Side-chain changes in a minibinder against a Bacteroidota lysozyme

The target is a lysozyme from Bacteroidota.

Target sequence: MAKITTVSDQCLQLIEQFECGGNVGKYLAAYKCPAGVWTIGIGTTVYPNGQKVKAGDIATKEQAYEYLQHDLQTTEVLVDSYTTDKVNQHQFDALVSFAYNVGTGALKGSTLLKKVNVNPADPTIRAEFNKWVNGGGKVLPGLIKRRAAEADLYFS

Starting binder sequence: SELRVQKNVLQDLIDVLRSLGAMLANGEGDRADVEADFEKFGRLITEQIAKVMRVYREAKAAQQ

All structures and binding effects described here are computed predictions, and none has been measured.

1. The first mutant combines Lys40Arg and Ile45Val in helix 2 of the starting binder, the initial template. Lys40 rests against target Val77, while Ile45 has no stable partner on the target. The pair renders the binder far less sticky in the prediction. No reliable bound arrangement emerges, and neither change can be blamed individually.

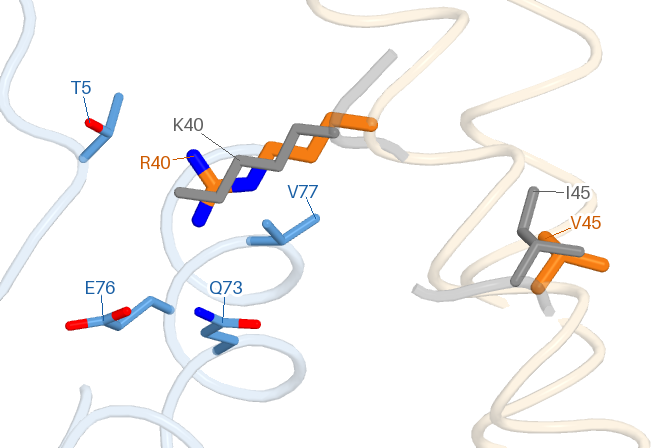
Lys40Arg and Ile45Val near target Gln73, Glu76 and Val77, with old side chains gray, new ones orange and target residues blue. Here and below, any dashes link polar atoms that lie close in one sampled model; a bond that most other predictions lack is treated as absent in the text.

2. Asp12Trp replaces a helix 1 residue that touches target Leu78, hydrogen-bonds to target Tyr82 and forms a salt bridge with target Lys108. The computed verdict is a large loss. The binder's placement becomes uncertain, plausibly because the bulky, uncharged indole cannot reproduce the carboxylate's polar interactions.

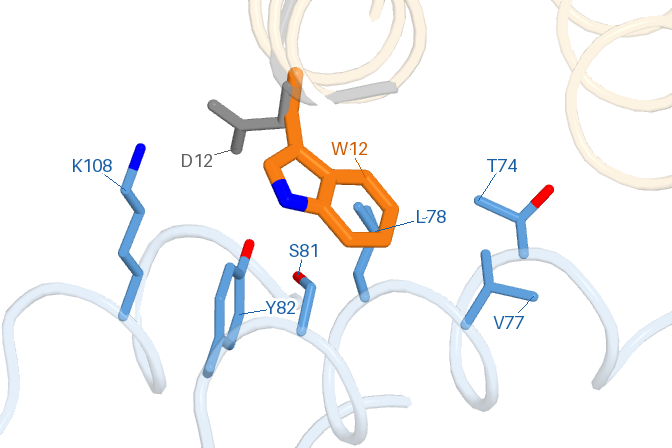
Asp12Trp overlaid on the template's pose, with target Leu78, Tyr82 and Lys108.

3. Glu47Leu alters a helix 2 residue that hydrogen-bonds to target His70. Swapped into the template, the change severely impairs predicted binding. No dependable complex is obtained. A leucine side chain cannot form hydrogen bonds, and may be too hydrophobic for this polar spot.

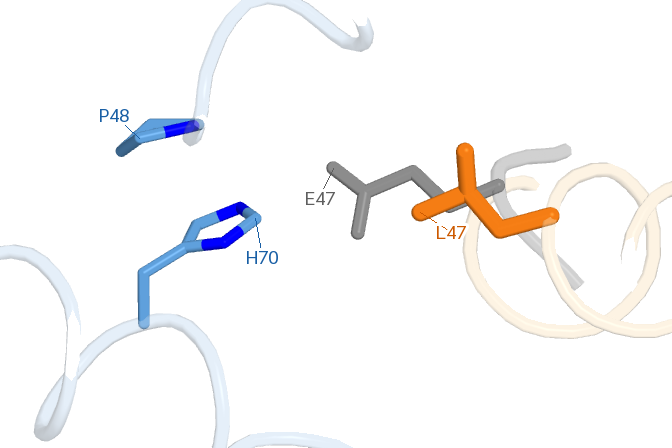
Glu47Leu with target Pro48 and His70.

4. Asp12Gly and Leu13Phe change neighbors in helix 1. Asp12 engages target Leu78, Tyr82 and Lys108, and Leu13 lies against target Thr74 and Leu78. The modelled binder becomes far less sticky and has no well-defined position. Glycine removes the polar contacts and phenylalanine may crowd the target helix, so either could be responsible.

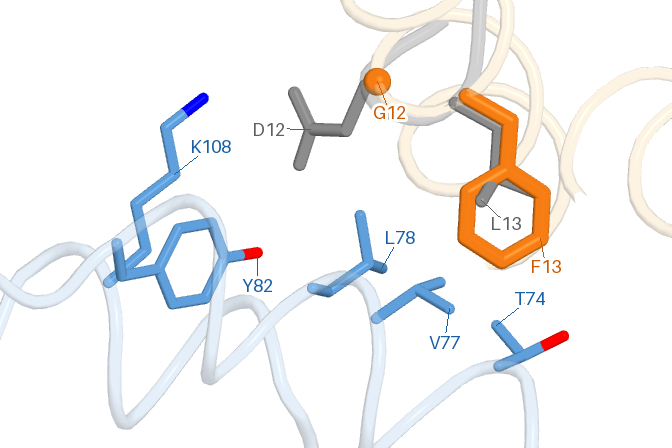
Asp12Gly and Leu13Phe overlaid on the template's pose, with target Thr74, Leu78, Tyr82 and Lys108.

5. Leu13Ile exchanges the leucine facing target Thr74 and Leu78 for its isomer. The predicted verdict is a large loss, with no trustworthy docking. Since size and hydrophobicity hardly differ, shape is the likely cause: isoleucine branches closer to the backbone and may not fit the same surface.

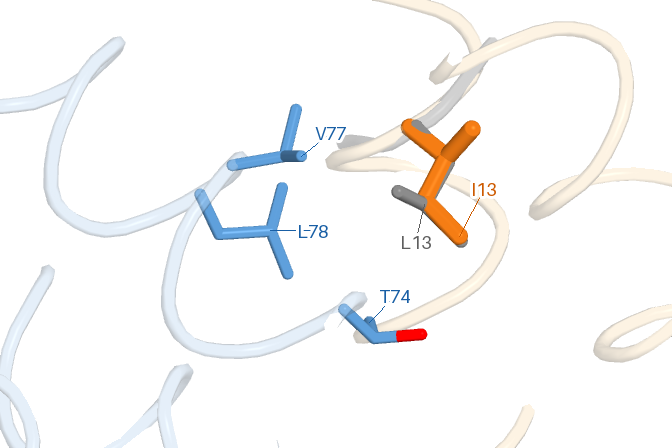
Leu13Ile with target Thr74, Val77 and Leu78.

6. Asp37Arg and Lys40Leu both lie in helix 2, where Asp37 makes no lasting target contact and Lys40 leans on target Val77. Introduced together, they boost predicted binding, and this mutant becomes the template. Arg37 forms a salt bridge with target Asp80, while Leu40 only grazes Val77. Replacing a negative charge with a positive one near an acidic residue plausibly helps, although the two contributions are not separated.

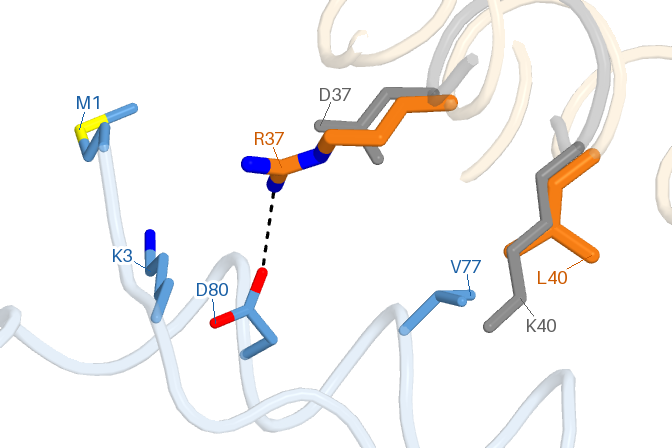
Asp37Arg and Lys40Leu with target Met1, Lys3, Val77 and Asp80.

7. Arg57Glu reverses a charge late in helix 2, at a position with no persistent target contact. It renders the binder stickier in the prediction and is carried forward. Glu57 has no steady partner on the target either, so the contacts do not explain the gain.

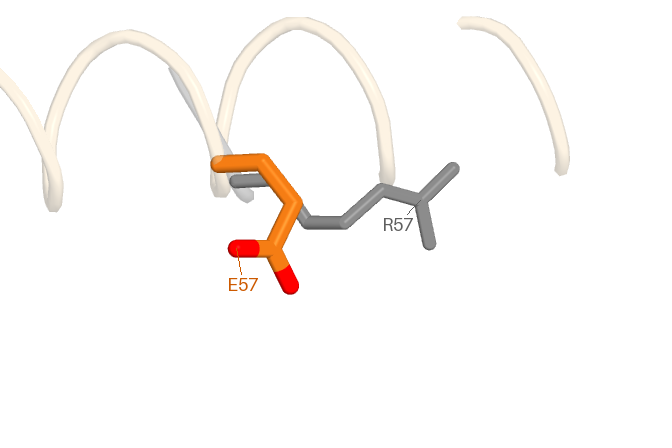
Arg57Glu, with no target residue close enough to draw.

8. Leu13Gln and Arg43Thr affect one helix each. Leu13 sits against target Thr74 and Leu78, and Arg43 hydrogen-bonds to target Gln73. The computed verdict is a large loss, and the binder cannot be placed reliably. Glutamine may be too polar for the leucine's site and threonine too short to reach Gln73, but their effects are confounded.

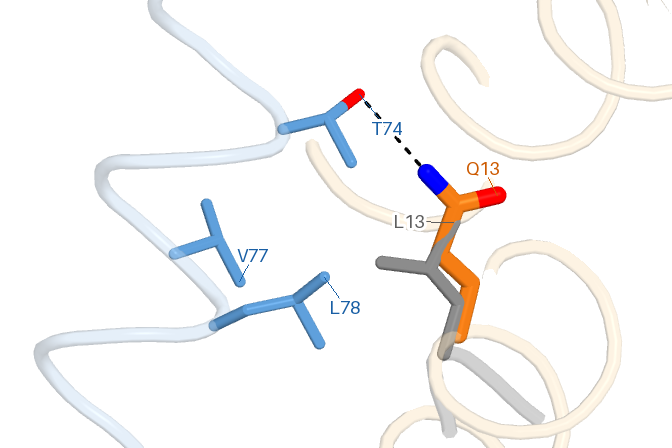
Leu13Gln with target Thr74, Val77 and Leu78.

9. Arg37His and Phe41Tyr alter two helix 2 residues, the first paired with target Asp80 and the second resting on target Val77. Placed in the template, they strengthen predicted binding, and both are kept. His37 trades the salt bridge for contacts with target Met1, Lys3 and Ile4 and a hydrogen bond to the backbone of target Ala2. Tyr41 still lies on Val77 and adds a hydrogen bond to its backbone. Either new interaction could account for the gain.

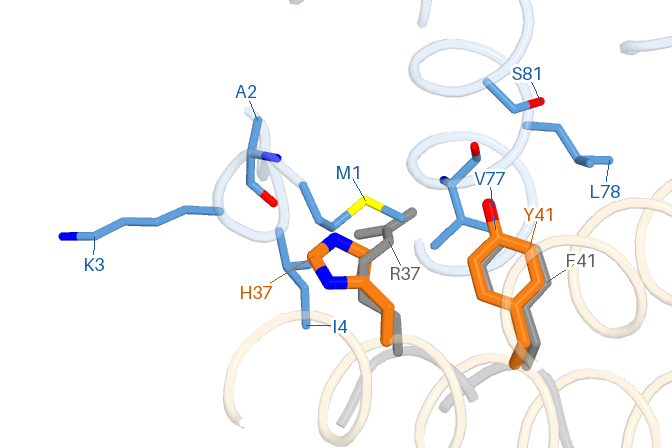
Arg37His and Phe41Tyr with target Met1, Ala2, Lys3, Ile4 and Val77.

10. His37Arg restores arginine where histidine meets the target's first four residues. The modelled binder is about as sticky as before, and the template retains His37. Arg37 only brushes target Asp80. Because undoing the histidine costs so little, the preceding gain probably owes more to Phe41Tyr.

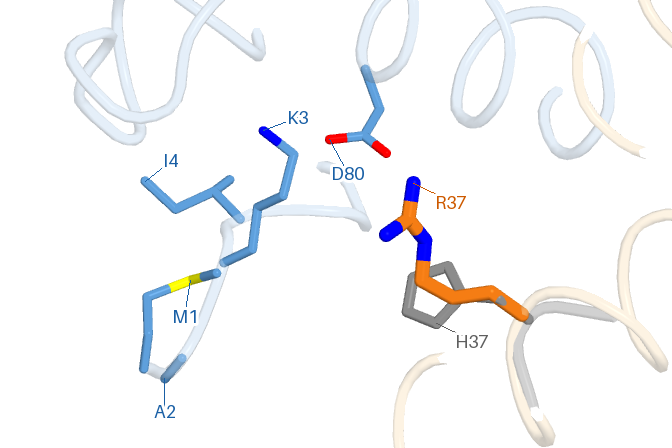
His37Arg with target Met1 through Ile4 and Asp80.

11. Leu13Lys puts a charged side chain at the helix 1 position that contacts target Thr74 and Leu78. The predicted verdict is a large loss. No convincing complex forms, consistent with the cost of pressing a charge against a largely nonpolar patch.

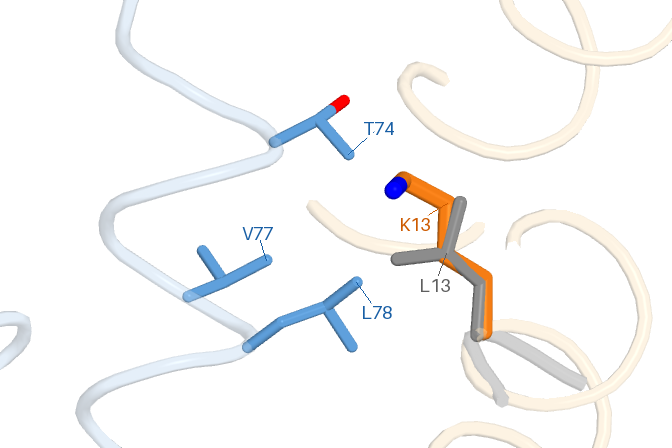
Leu13Lys overlaid on the template's pose, with target Thr74, Val77 and Leu78.

12. Arg54Met replaces a helix 2 arginine that lies against target Val46. Swapped into the template, it impairs predicted binding. Met54 still touches Val46 and also reaches target Lys52, so the contacts offer no clear explanation. Arginine's charge or polarity may matter in a way that packing does not reveal.

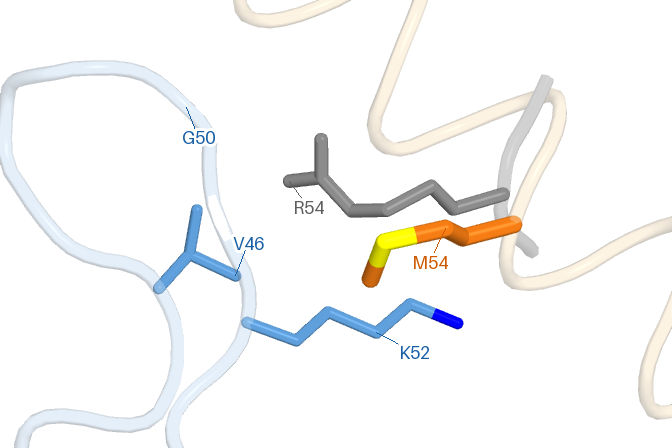
Arg54Met with target Val46, Gly50 and Lys52.

13. Tyr41Thr removes the helix 2 ring that covers target Val77 and hydrogen-bonds to its backbone. The change renders the binder stickier in the prediction and enters the template. Thr41 scarcely reaches Val77, but binder Val16 in helix 1 now settles against it. Meanwhile, binder His37 and Arg54 lose their contacts with target Met1 and Val46, respectively. The smaller residue may let the helices seat differently, a benefit that would outweigh the hydrogen bond tyrosine offers over phenylalanine.

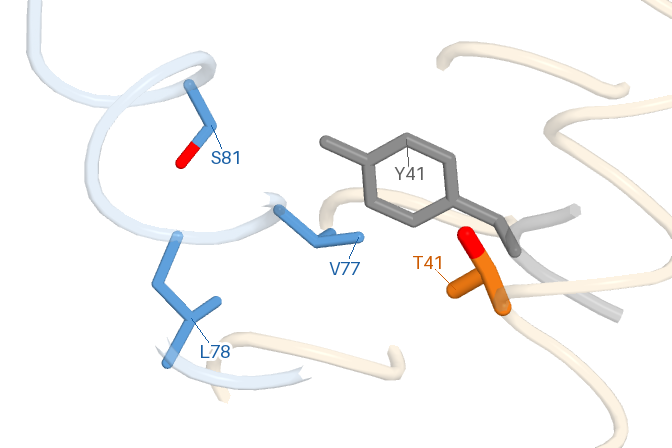
Tyr41Thr with target Val77, Leu78 and Ser81.

14. Asp12Ala and Arg43Ala shorten two polar side chains, the first engaging target Leu78, Tyr82 and Lys108 and the second bonding to target Gln73. The computed verdict is a loss. Ala12 keeps only the Leu78 contact, and Ala43 has no regular partner. The missing hydrogen bonds and salt bridge are the likely cause, though each position's share is unknown.

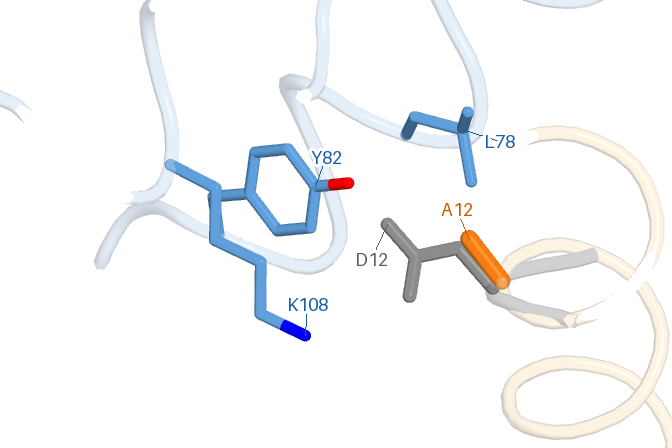
Asp12Ala with target Leu78, Tyr82 and Lys108.

15. Arg4Leu, early in helix 1, is paired with Ala59Glu, late in helix 2. Neither original residue consistently touches the target. In the template, the changes leave predicted binding essentially unaltered and are not retained. The new side chains also make no steady contact, which probably explains the indifference.

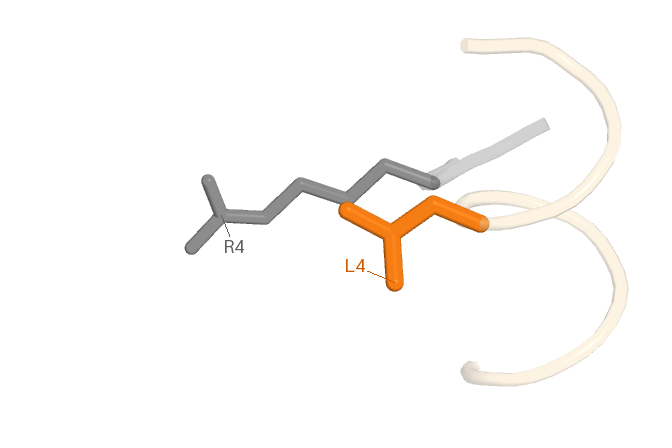
Arg4Leu, with no target residue close enough to draw.

16. Asp12Gly, now on its own, deletes the side chain that meets target Leu78, Tyr82 and Lys108. It renders the modelled binder far less sticky, with no settled binding mode. The milder result for the mutant containing Ala12 suggests that glycine costs more than the polar bonds, perhaps by also giving up Leu78 and loosening helix 1.

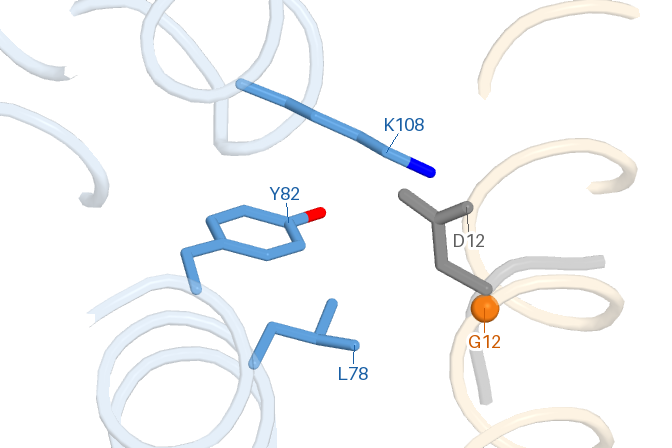
Asp12Gly with target Leu78, Tyr82 and Lys108.

17. Val9Met and Thr41Ile enlarge two lightly engaged residues: Val9 in helix 1 skims target Thr74, Leu78 and Thr104, and Thr41 skims target Val77. The predicted verdict is a large loss. Met9 makes the same faint contacts, while Ile41 presses more fully on Val77, so lost contacts at these positions are not the explanation. Added bulk at either one might disturb how the helices sit.

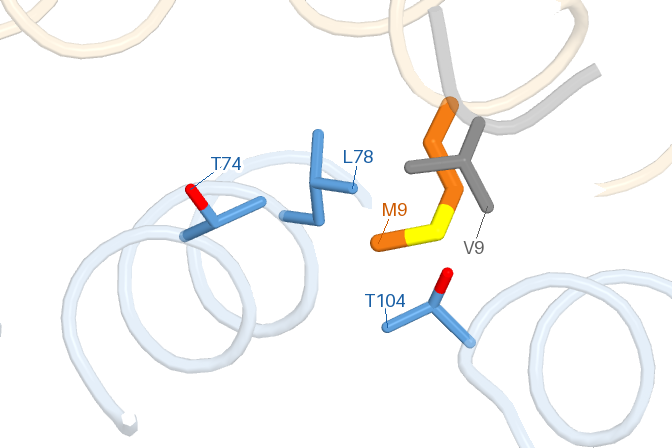
Val9Met with target Thr74, Leu78 and Thr104.

18. Leu13Ser and Val16Tyr reshape the face of helix 1, where Leu13 meets target Thr74 and Leu78 and Val16 meets target Val77. Swapped into the template, they sharply impair predicted binding and leave the bound geometry unresolved. Serine is probably too small and polar, and tyrosine may be too large, but neither is tested alone.

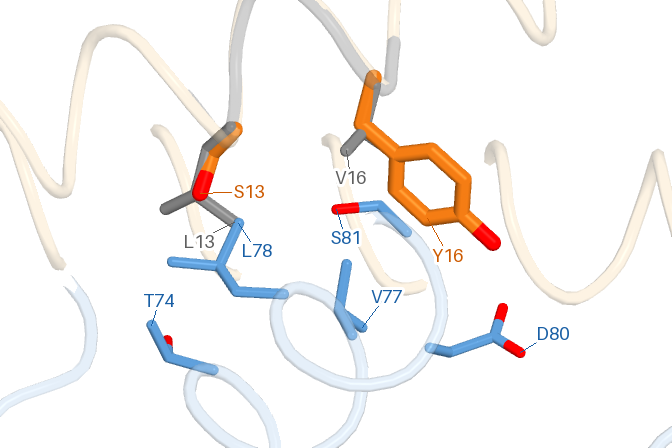
Leu13Ser and Val16Tyr overlaid on the template's pose, with target Thr74, Val77, Leu78 and Ser81.

19. His37Asn and Glu47His change helix 2 residues that now only graze target Thr5 and His70, respectively. The binder is predicted to be about as sticky as before, and the template stands. Asn37 hydrogen-bonds to the backbone of target Met1 and touches target Ile4, while His47 brushes target Pro48. Binder Ser19 and Leu20 also gain contacts with target Met1, and binder Met23 with target Ala2. The target's N-terminus may be too flexible to reward such contacts, or the two changes may offset each other.

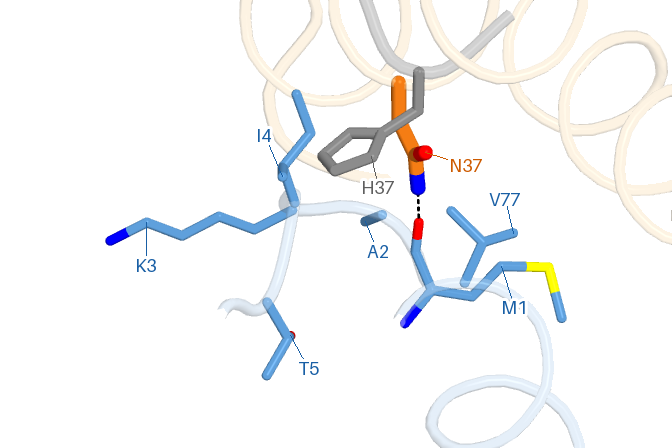
His37Asn with target Met1 through Thr5 and Val77.

The best design overall is mutant 13, which carries Asp37His, Lys40Leu, Phe41Thr and Arg57Glu relative to the start. It is predicted to bind far better than the starting binder, and its interface is modelled with confidence.

Final binder sequence: SELRVQKNVLQDLIDVLRSLGAMLANGEGDRADVEAHFELTGRLITEQIAKVMRVYEEAKAAQQ

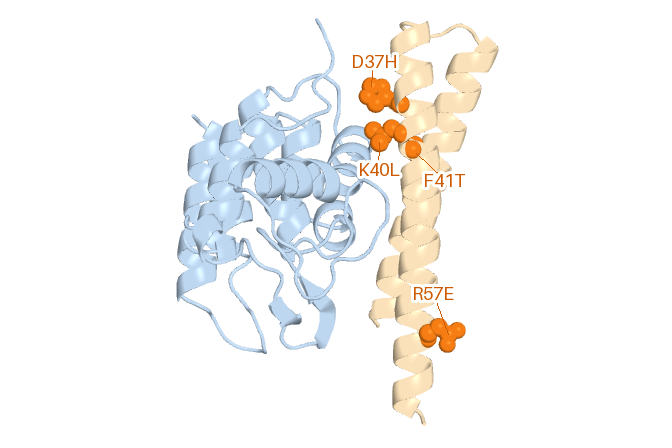
The final complex, with the target pale blue, the binder pale orange and side chains that differ from the start as orange spheres.

The predictions favor a binder that covers target Thr74, Val77 and Leu78 with aliphatic side chains and flanks them with polar bonds. Binder Leu13, Val16 and Leu44 supply the packing. Position 13 appears to need leucine's particular shape, since even isoleucine fares badly, whereas Val16 is varied only in a pair and Leu44 not at all. On one flank, binder Asp12 offers a short acidic side chain to target Tyr82 and Lys108. On the other, the long binder Arg43 hydrogen-bonds to target Gln73, though its contribution is never isolated.

Around this core, the predictions prefer a small threonine to an aromatic ring at binder position 41, arginine to methionine at 54, and glutamate to arginine at 57, while position 37 accepts several polar residues. They disfavor glycine or tryptophan at 12, lysine at 13, leucine at 47, and enlarging 9 and 41 together. Extra contacts with the target's N-terminus bring no clear predicted benefit.